The binder covers a mostly helical face of a glutaredoxin family protein from Planctomycetota. This face runs from a pair of cysteines along a helix bearing both hydrophobic and charged side chains, and takes in a neighbouring loop. All structures and effects described here are computed, and no binding measurement lies behind any of them.

Target sequence: MNKVTFFTKDCCPLCESAWFVVERLRGRLPFDVEKIDITDPGNRRWYAMYCNDIPVIHLNGREVFRHRVSERRLRELIESAEGGA

Starting sequence of the 92-residue minibinder: MRMRVLPSKDKSPEVRKATERMQELIRSIEDYEDDELKVEMLAVLGARILKKHGVPGLAIEIEFKGNSVTRTLTPNSVPEFIRELKAWVRSN

Predicted starting complex, target first:
Amino acid sequence: MNKVTFFTKDCCPLCESAWFVVERLRGRLPFDVEKIDITDPGNRRWYAMYCNDIPVIHLNGREVFRHRVSERRLRELIESAEGGA
Amino acid sequence: MRMRVLPSKDKSPEVRKATERMQELIRSIEDYEDDELKVEMLAVLGARILKKHGVPGLAIEIEFKGNSVTRTLTPNSVPEFIRELKAWVRSN
């Protein structure tokens, strides 16, 4: 199962818009989603790495988007990973 | 497509805050290429802003391919707002 990791924080309009796209695609394709709030105390590494670049999106552990997401491109990446399995 | 919140006669703090949040939303979706996706984001996320602040509606002006239309977004009219604006976008 492909896994999308969504790095976010509260009060982030870009994060809300990108999340809308991820949720819409999730209704059309099977993949797991993990949402990581970079401001949580256990996430200092992620905060240091991404605090100025959220939202950040990984597919299967690999960064694929920053700031905004393309629904079409994310679909293509997920479909390619499924075919590789 | 360009979107903007029109001035409201209601000067309450709730309307001012909701307007500010709506303007932030518009900026966050403005660079997406899919115009129908933008309509969906504006309606769904915008209605959440209105509900959160107890605001009954805000007038939104939308410009597309040299034409403009104004619609009032309310917390309870999301499907109608989407349907009407998508039809308008498709007719241009």
């Amino acid at each position: 199962m492909n896994k999308v990791t969504f790095f976010t924080k509260d009060c982030c309009p870009l994060c809300e818009s990108a999340w809308f796209v991820v949720e819409r695609l999730r209704g059309r394709l099977p993949f797991d989603v993990e949402k990581i709030d970079i401001t949580d105390p256990g996430n200092r590494r992620w905060y240091a790495m991404y605090c100025n670049d959220i939202p950040v999106i990984h597919l299967n552990g690999r960064e694929v988007f920053r700031h905004r997401v393309s629904e079409r491109r994310l679909r293509e990446l997920i479909e390619s990973a499924e075919g590789g399995a | 497509m360009r979107m903007r919140v029109l001035p409201s006669k209601d000067k309450s703090p709730e309307v001012r805050k909701a307007t500010e949040r709506m303007q932030e939303l518009i900026r966050s979706i403005e660079d997406y290429e899919d115009d129908e996706l933008k309509v969906e984001m504006l309606a769904v996320l915008g209605a959440r802003i209105l509900k959160k602040h107890g605001v009954p509606g805000l007038a939104i002006e939308i410009e597309f391919k040299g034409n403009s239309v104004t619609r009032t977004l309310t917390p309870n009219s999301v499907p109608e707002f989407i349907r009407e604006l998508k039809a308008w976008v498709r007719s241009n």

At the outset, the binder's first helix lies against the target's Pro13, Leu14 and Ser17. The loop that follows reaches target Val21, Arg68 and Val69, and the second helix covers target Phe20 and Arg24. Each round makes substitutions in the binder and compares the result with the incumbent, the best design so far.

What do L25I and D31E do to the starting design? The pair is predicted to be beneficial and is carried forward. In the first helix, Leu25 only grazes target Ser17, whereas the branched Ile25 rests against Pro13 and Glu16. Binder Ser28 also gains a hydrogen bond to the Pro13 backbone. In the loop, Glu31 touches target Arg68 without the salt bridge that Asp31 makes, so closer helix packing may outweigh that loss.

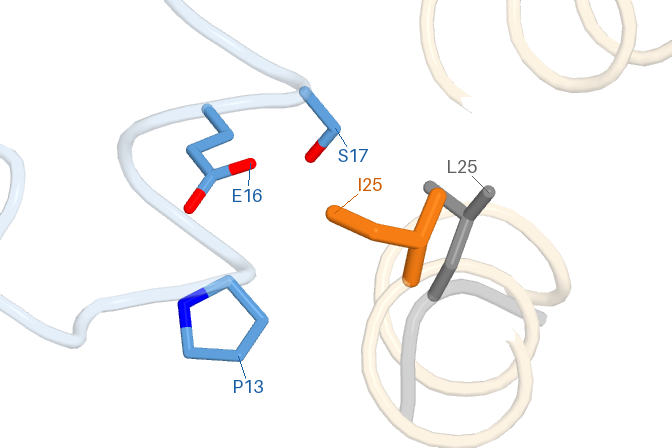
L25I beside target Pro13, Glu16 and Ser17, with the old side chain gray, the new one orange and target residues blue. In every panel, a dashed line is a polar contact in that particular model; some don't hold up in repeat predictions, and the text doesn't count them.

How does the incumbent respond to E24K and W88F? The predicted effect is neutral, and neither is kept. Binder position 24 leans on target Pro13 as either glutamate or lysine, suggesting that this contact depends more on the aliphatic stem than on the charge. Position 88, in the third helix, has no lasting target contact either way.

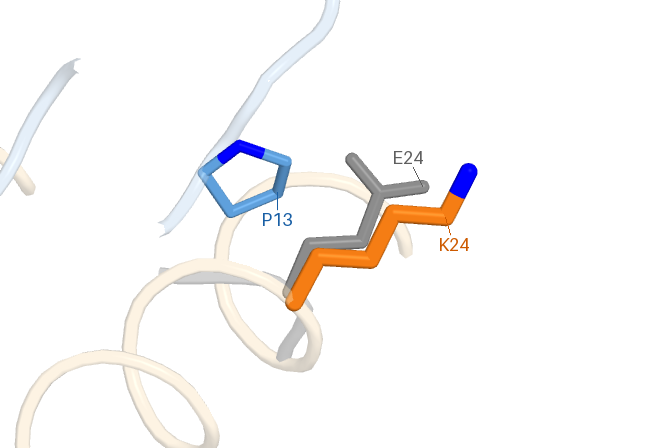
E24K beside target Pro13.

What comes of R21W with H53F? Computed binding goes down, so both are dropped. Binder position 21 trades a salt bridge with target Glu16 for contact with Cys11, while position 53 stays off the interface. Binder Leu45 picks up target Ser17, but Ser28 loses its hold on Pro13 and Tyr32 leaves Arg68, which may explain the decline.

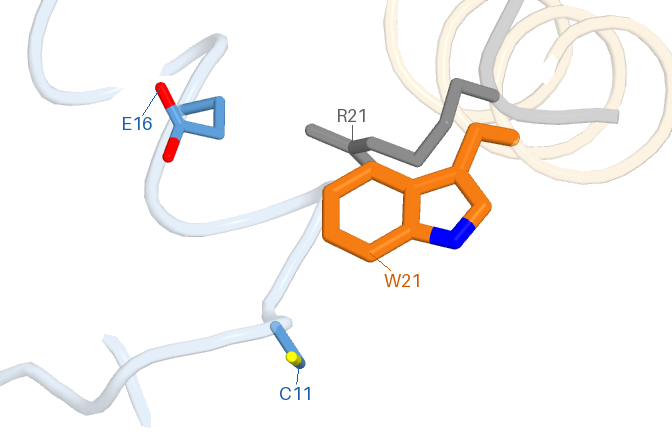
R21W with target Cys11 and Glu16.

What happens with I25N and M41S? This variant is expected to be a much weaker binder, and it has no reliable modelled pose. In the incumbent, Ile25 covers target Pro13 and Glu16, and Met41 in the second helix covers Ser17 and Phe20. Small polar replacements plausibly strip hydrophobic packing from both helices at once.

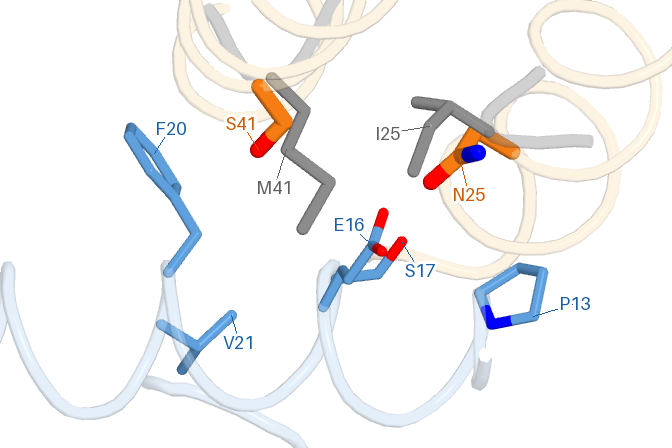
I25N and M41S near target Pro13, Glu16, Ser17, Phe20 and Val21.

How do R21N, E24M, L37M and E40Y fare together? The predicted effect is strongly negative, and the binder cannot be placed with confidence. The substitutions remove the charges that pair binder Arg21 with target Glu16 and binder Glu40 with target Arg24. They also alter side chains resting on Pro13, Phe20 and Val21, so no single cause can be picked out.

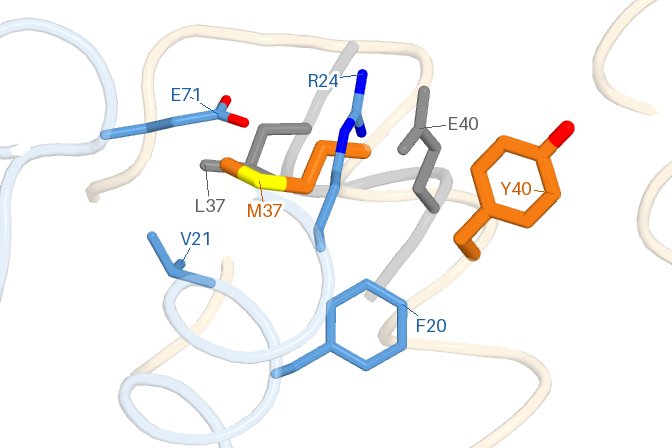
L37M and E40Y near target Phe20, Val21, Arg24 and Glu71.

What about R21W, E24K, L37M and I49T? The design is predicted to bind more tightly and becomes the incumbent. Binder Trp21 gives up the Glu16 salt bridge but spreads its ring over target Cys11, Cys12 and Pro13, a largely nonpolar patch. Lys24 stays on Pro13, Met37 keeps Leu37's contacts with target Val21 and Arg24 but leaves Phe20, and Thr49 makes no steady contact. Since R21W also appears in an earlier, less favorable design, its value may depend on the accompanying substitutions.

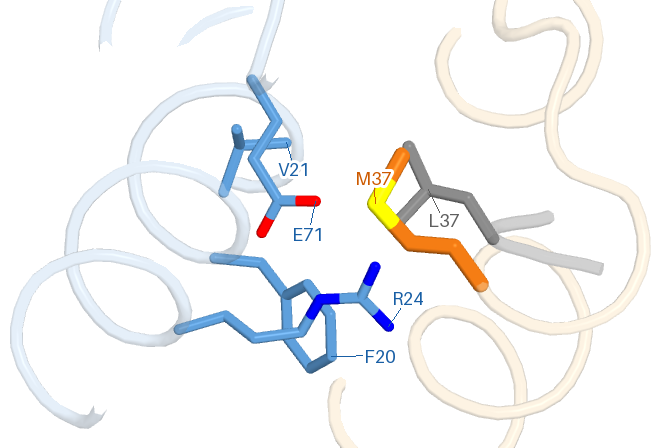
L37M with target Phe20, Val21, Arg24 and Glu71.

Where do Y32N and M37Q lead? Computed binding falls sharply. Binder Tyr32 rests on target Val21, but Asn32 holds no steady contact. Gln37 hydrogen-bonds to target Glu71 in place of packing against Val21 and Arg24, and the first helix loses contacts with Pro13 and Glu16. A polar bond seems poor compensation for uncovering the hydrophobic Val21.

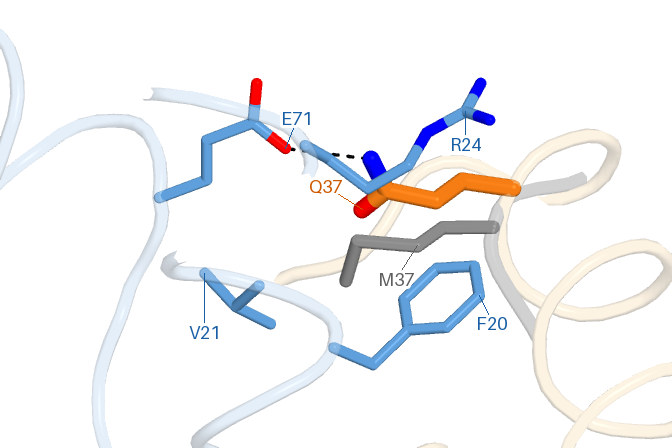
M37Q with target Phe20, Val21, Arg24 and Glu71.

What is the effect of S28T, Y32V and E40W? The set is predicted to be highly deleterious, leaving no dependable pose. Binder Ser28 sits against target Pro13 and Leu14, hydrogen-bonding to the Pro13 backbone and Ser17, and threonine's extra methyl may crowd that spot. Valine lacks the reach of Tyr32, and tryptophan cannot form Glu40's salt bridge to target Arg24.

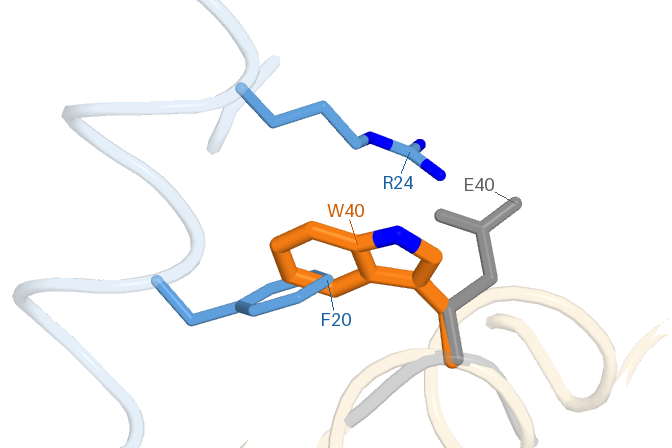
E40W near target Phe20 and Arg24, with the variant laid onto the earlier design's pose.

How does the design take M37W and E40A? It is predicted to bind far more weakly. Trp37 touches target Phe20 and Glu71 as well as Val21 and Arg24, and Ala40 still meets Phe20. However, target Arg24 loses its salt bridges to binder positions 40 and 34, and Met41 leaves Ser17. The extra aromatic surface apparently cannot make up for these losses.

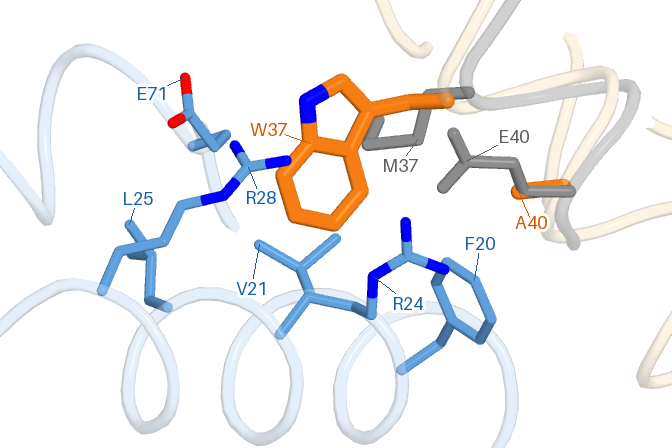
M37W and E40A near target Phe20, Val21, Arg24 and Glu71.

What follows from K24E, Y32K and E40R? The predicted effect is heavily negative, with no trustworthy pose. K24E restores the starting residue beside target Pro13. The other substitutions probably matter more, since Lys32 removes the ring from target Val21 and Arg40 brings a positive charge to the side chain that pairs with target Arg24.

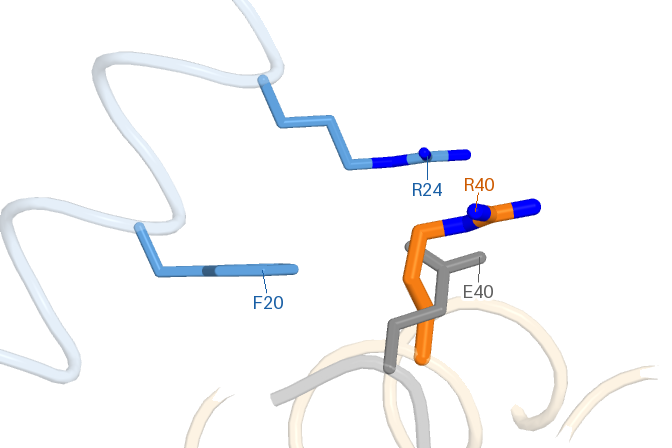
E40R near target Phe20 and Arg24.

And Y32E with M41R? A much weaker binder is expected, and the pose shifts. Glu32 leaves target Val21 for Ser70 and the Glu71 backbone. Arg41 still touches Phe20, adds Val21, and hydrogen-bonds to Ser17 and the Val69 backbone. Binder Trp21 gains Glu16, but Ile25 loses it and Ser28 comes away from Pro13. The new polar bonds seem to come at the expense of the first helix's fit.

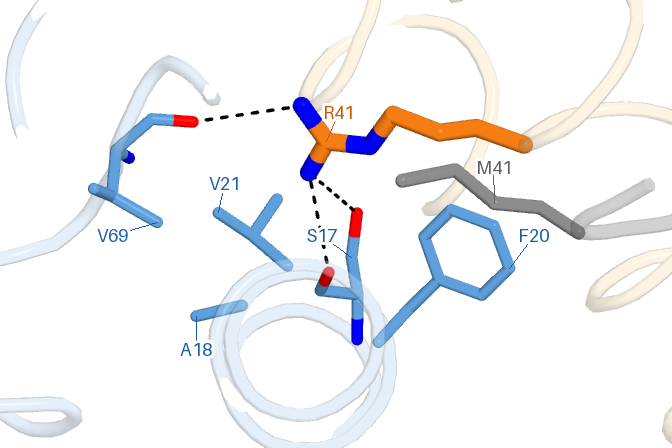
M41R with target Ser17, Ala18, Phe20, Val21 and Val69.

What do E40A and R48Y bring? Computed binding drops steeply. Ala40 keeps contact with target Phe20 but cannot pair with Arg24. Further along the second helix, binder Arg48 forms a salt bridge with target Glu16, whereas Tyr48 finds no lasting partner. Losing this charge complementarity is the likely cause, although the two shares cannot be separated.

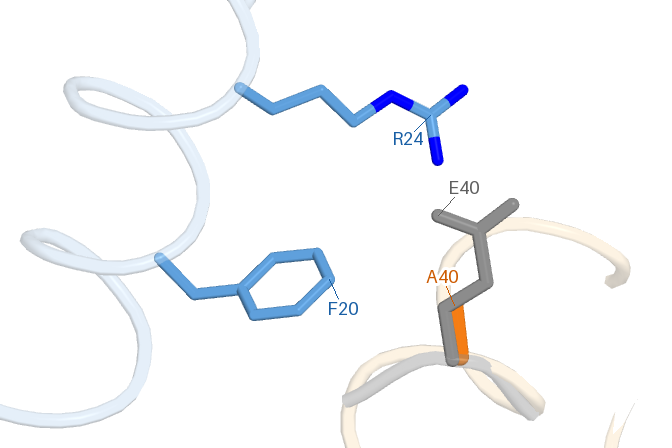
E40A with target Phe20 and Arg24.

How does the combination of W21Y, I25S, Y32A and E40I perform? It is predicted to be severely deleterious and yields no reliable pose. Smaller side chains replace those covering the target's cysteines, Pro13 and Val21, and isoleucine offers target Arg24 no opposite charge. The damage may well be spread across the interface.

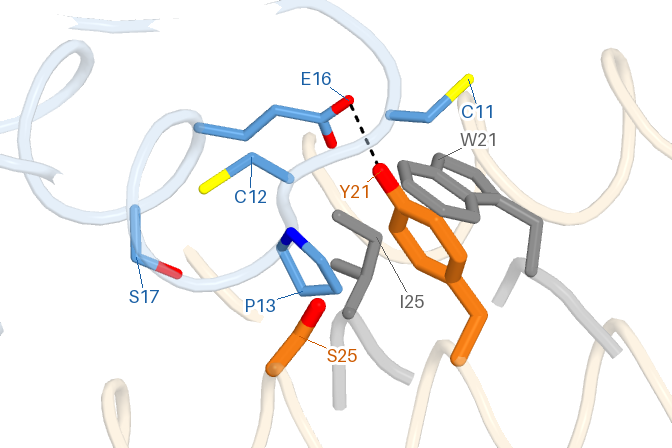
W21Y and I25S near target Cys11, Cys12, Pro13, Glu16 and Ser17.

What results from K24E and L45M? The variant is predicted to bind more weakly. Met45 adds target Ser17 to Leu45's contact with Glu16, and new backbone hydrogen bonds link binder Arg27 to Arg68 and Ser28 to Ser17. Yet binder Glu24 only brushes Pro13, Trp21 loses Cys12, and Ile25 loses Pro13 and Glu16. Looser packing along the first helix probably outweighs the gains.

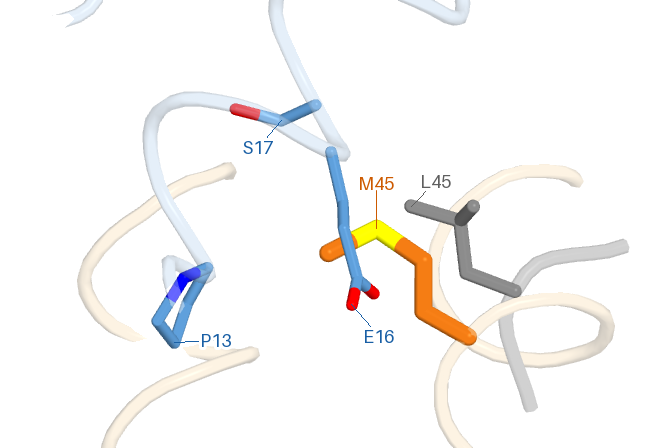
L45M with target Pro13, Glu16 and Ser17.

What changes with E20S, I29M and E31K? The predicted effect is positive, and this design takes over as the incumbent. Binder positions 20 and 29 have no steady target contact before or after. Lys31 lies against target Arg68 as Glu31 does, now with like charges close together, so the contacts do not readily explain the gain. One possible contributor is a new hydrogen bond from binder Tyr32 to the target's Val69 backbone.

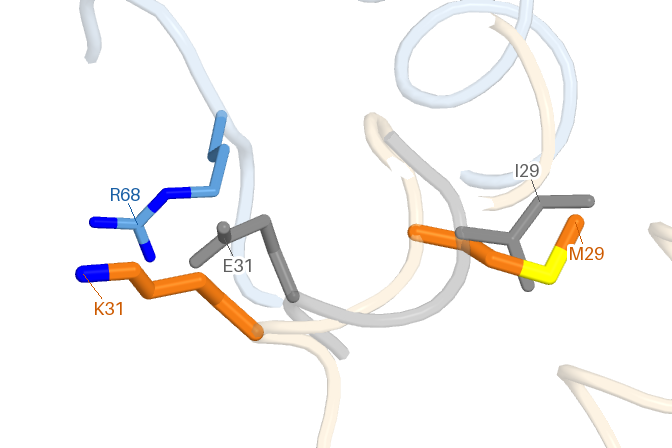
E31K and I29M with target Arg68.

How do S28E, M37Q and M41L turn out? Computed binding goes down a long way, and the pose is uncertain. Glutamate is probably too large for Ser28's niche by target Pro13, Leu14 and Ser17. Gln37 makes the side chain that covers target Val21 polar, and the branched Leu41 may fit Ser17 and Phe20 less well than flexible methionine.

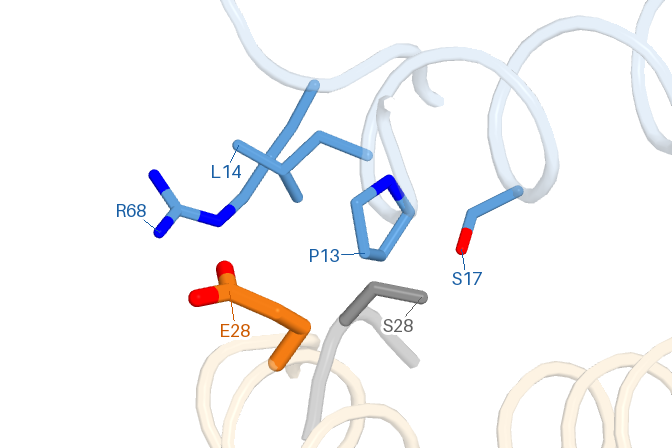
S28E near target Pro13, Leu14, Ser17 and Arg68.

What do K31R, Y32R and E40K produce? The result is expected to be a far weaker binder, with no dependable placement. Arg31 keeps a positive charge beside target Arg68, and Arg32 adds another in place of the ring that contacts Val21, Arg68 and Val69. Lys40 reverses the charge facing target Arg24, so repulsion is a reasonable suspect.

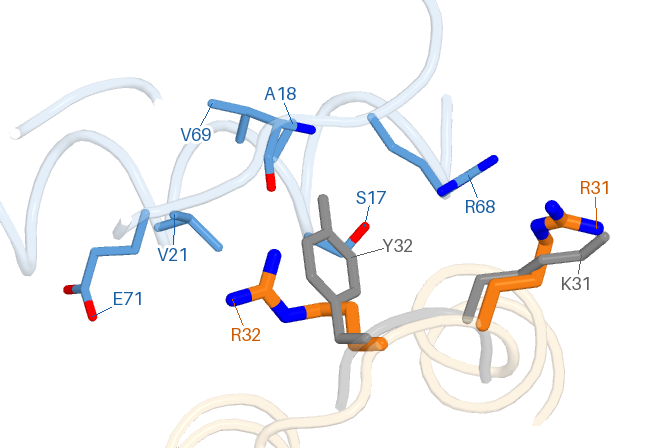
Y32R and K31R near target Val21, Arg68 and Val69, with the variant laid onto the earlier design's pose.

The best design overall comes from the round that introduces E20S, I29M and E31K. It is predicted to bind far more tightly than the start, with a confidently modelled interface, and carries E20S, R21W, E24K, L25I, I29M, D31K, L37M and I49T.

Its sequence is: MRMRVLPSKDKSPEVRKATSWMQKIIRSMEKYEDDEMKVEMLAVLGARTLKKHGVPGLAIEIEFKGNSVTRTLTPNSVPEFIRELKAWVRSN

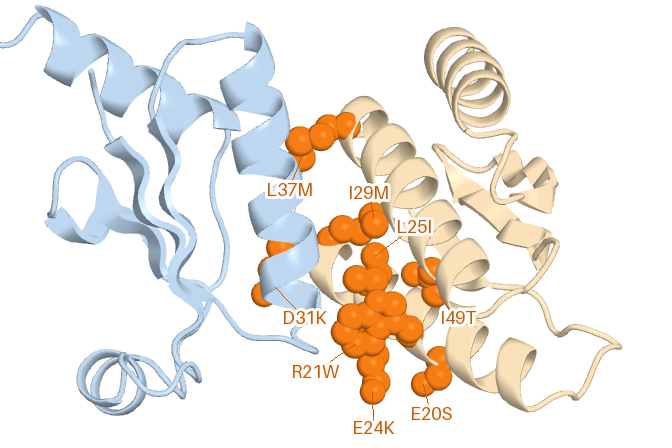
The whole final complex, with the target pale blue, the binder pale orange and side chains that differ from the start as orange spheres.

Because substitutions always come in groups, the lessons are inferences from patterns. On the binder's first helix, the predictions favor close nonpolar packing around the target's cysteines and Pro13, supplied by Trp21, Ile25 and the stem of Lys24, with a small hydrogen-bonding Ser28 beside target Ser17. In the loop they favor Tyr32 over target Val21, while position 31 does not appear to need a salt bridge to Arg68.

On the second helix, the predictions favor hydrophobic Met37, Met41 and Val44 around target Phe20 and Val21, flanked by binder Glu40 paired with target Arg24 and binder Arg48 paired with target Glu16. They argue against enlarging Ser28, replacing Tyr32, removing the negative charge at position 40, or exchanging hydrophobic packing at positions 25, 37 and 41 for polar side chains.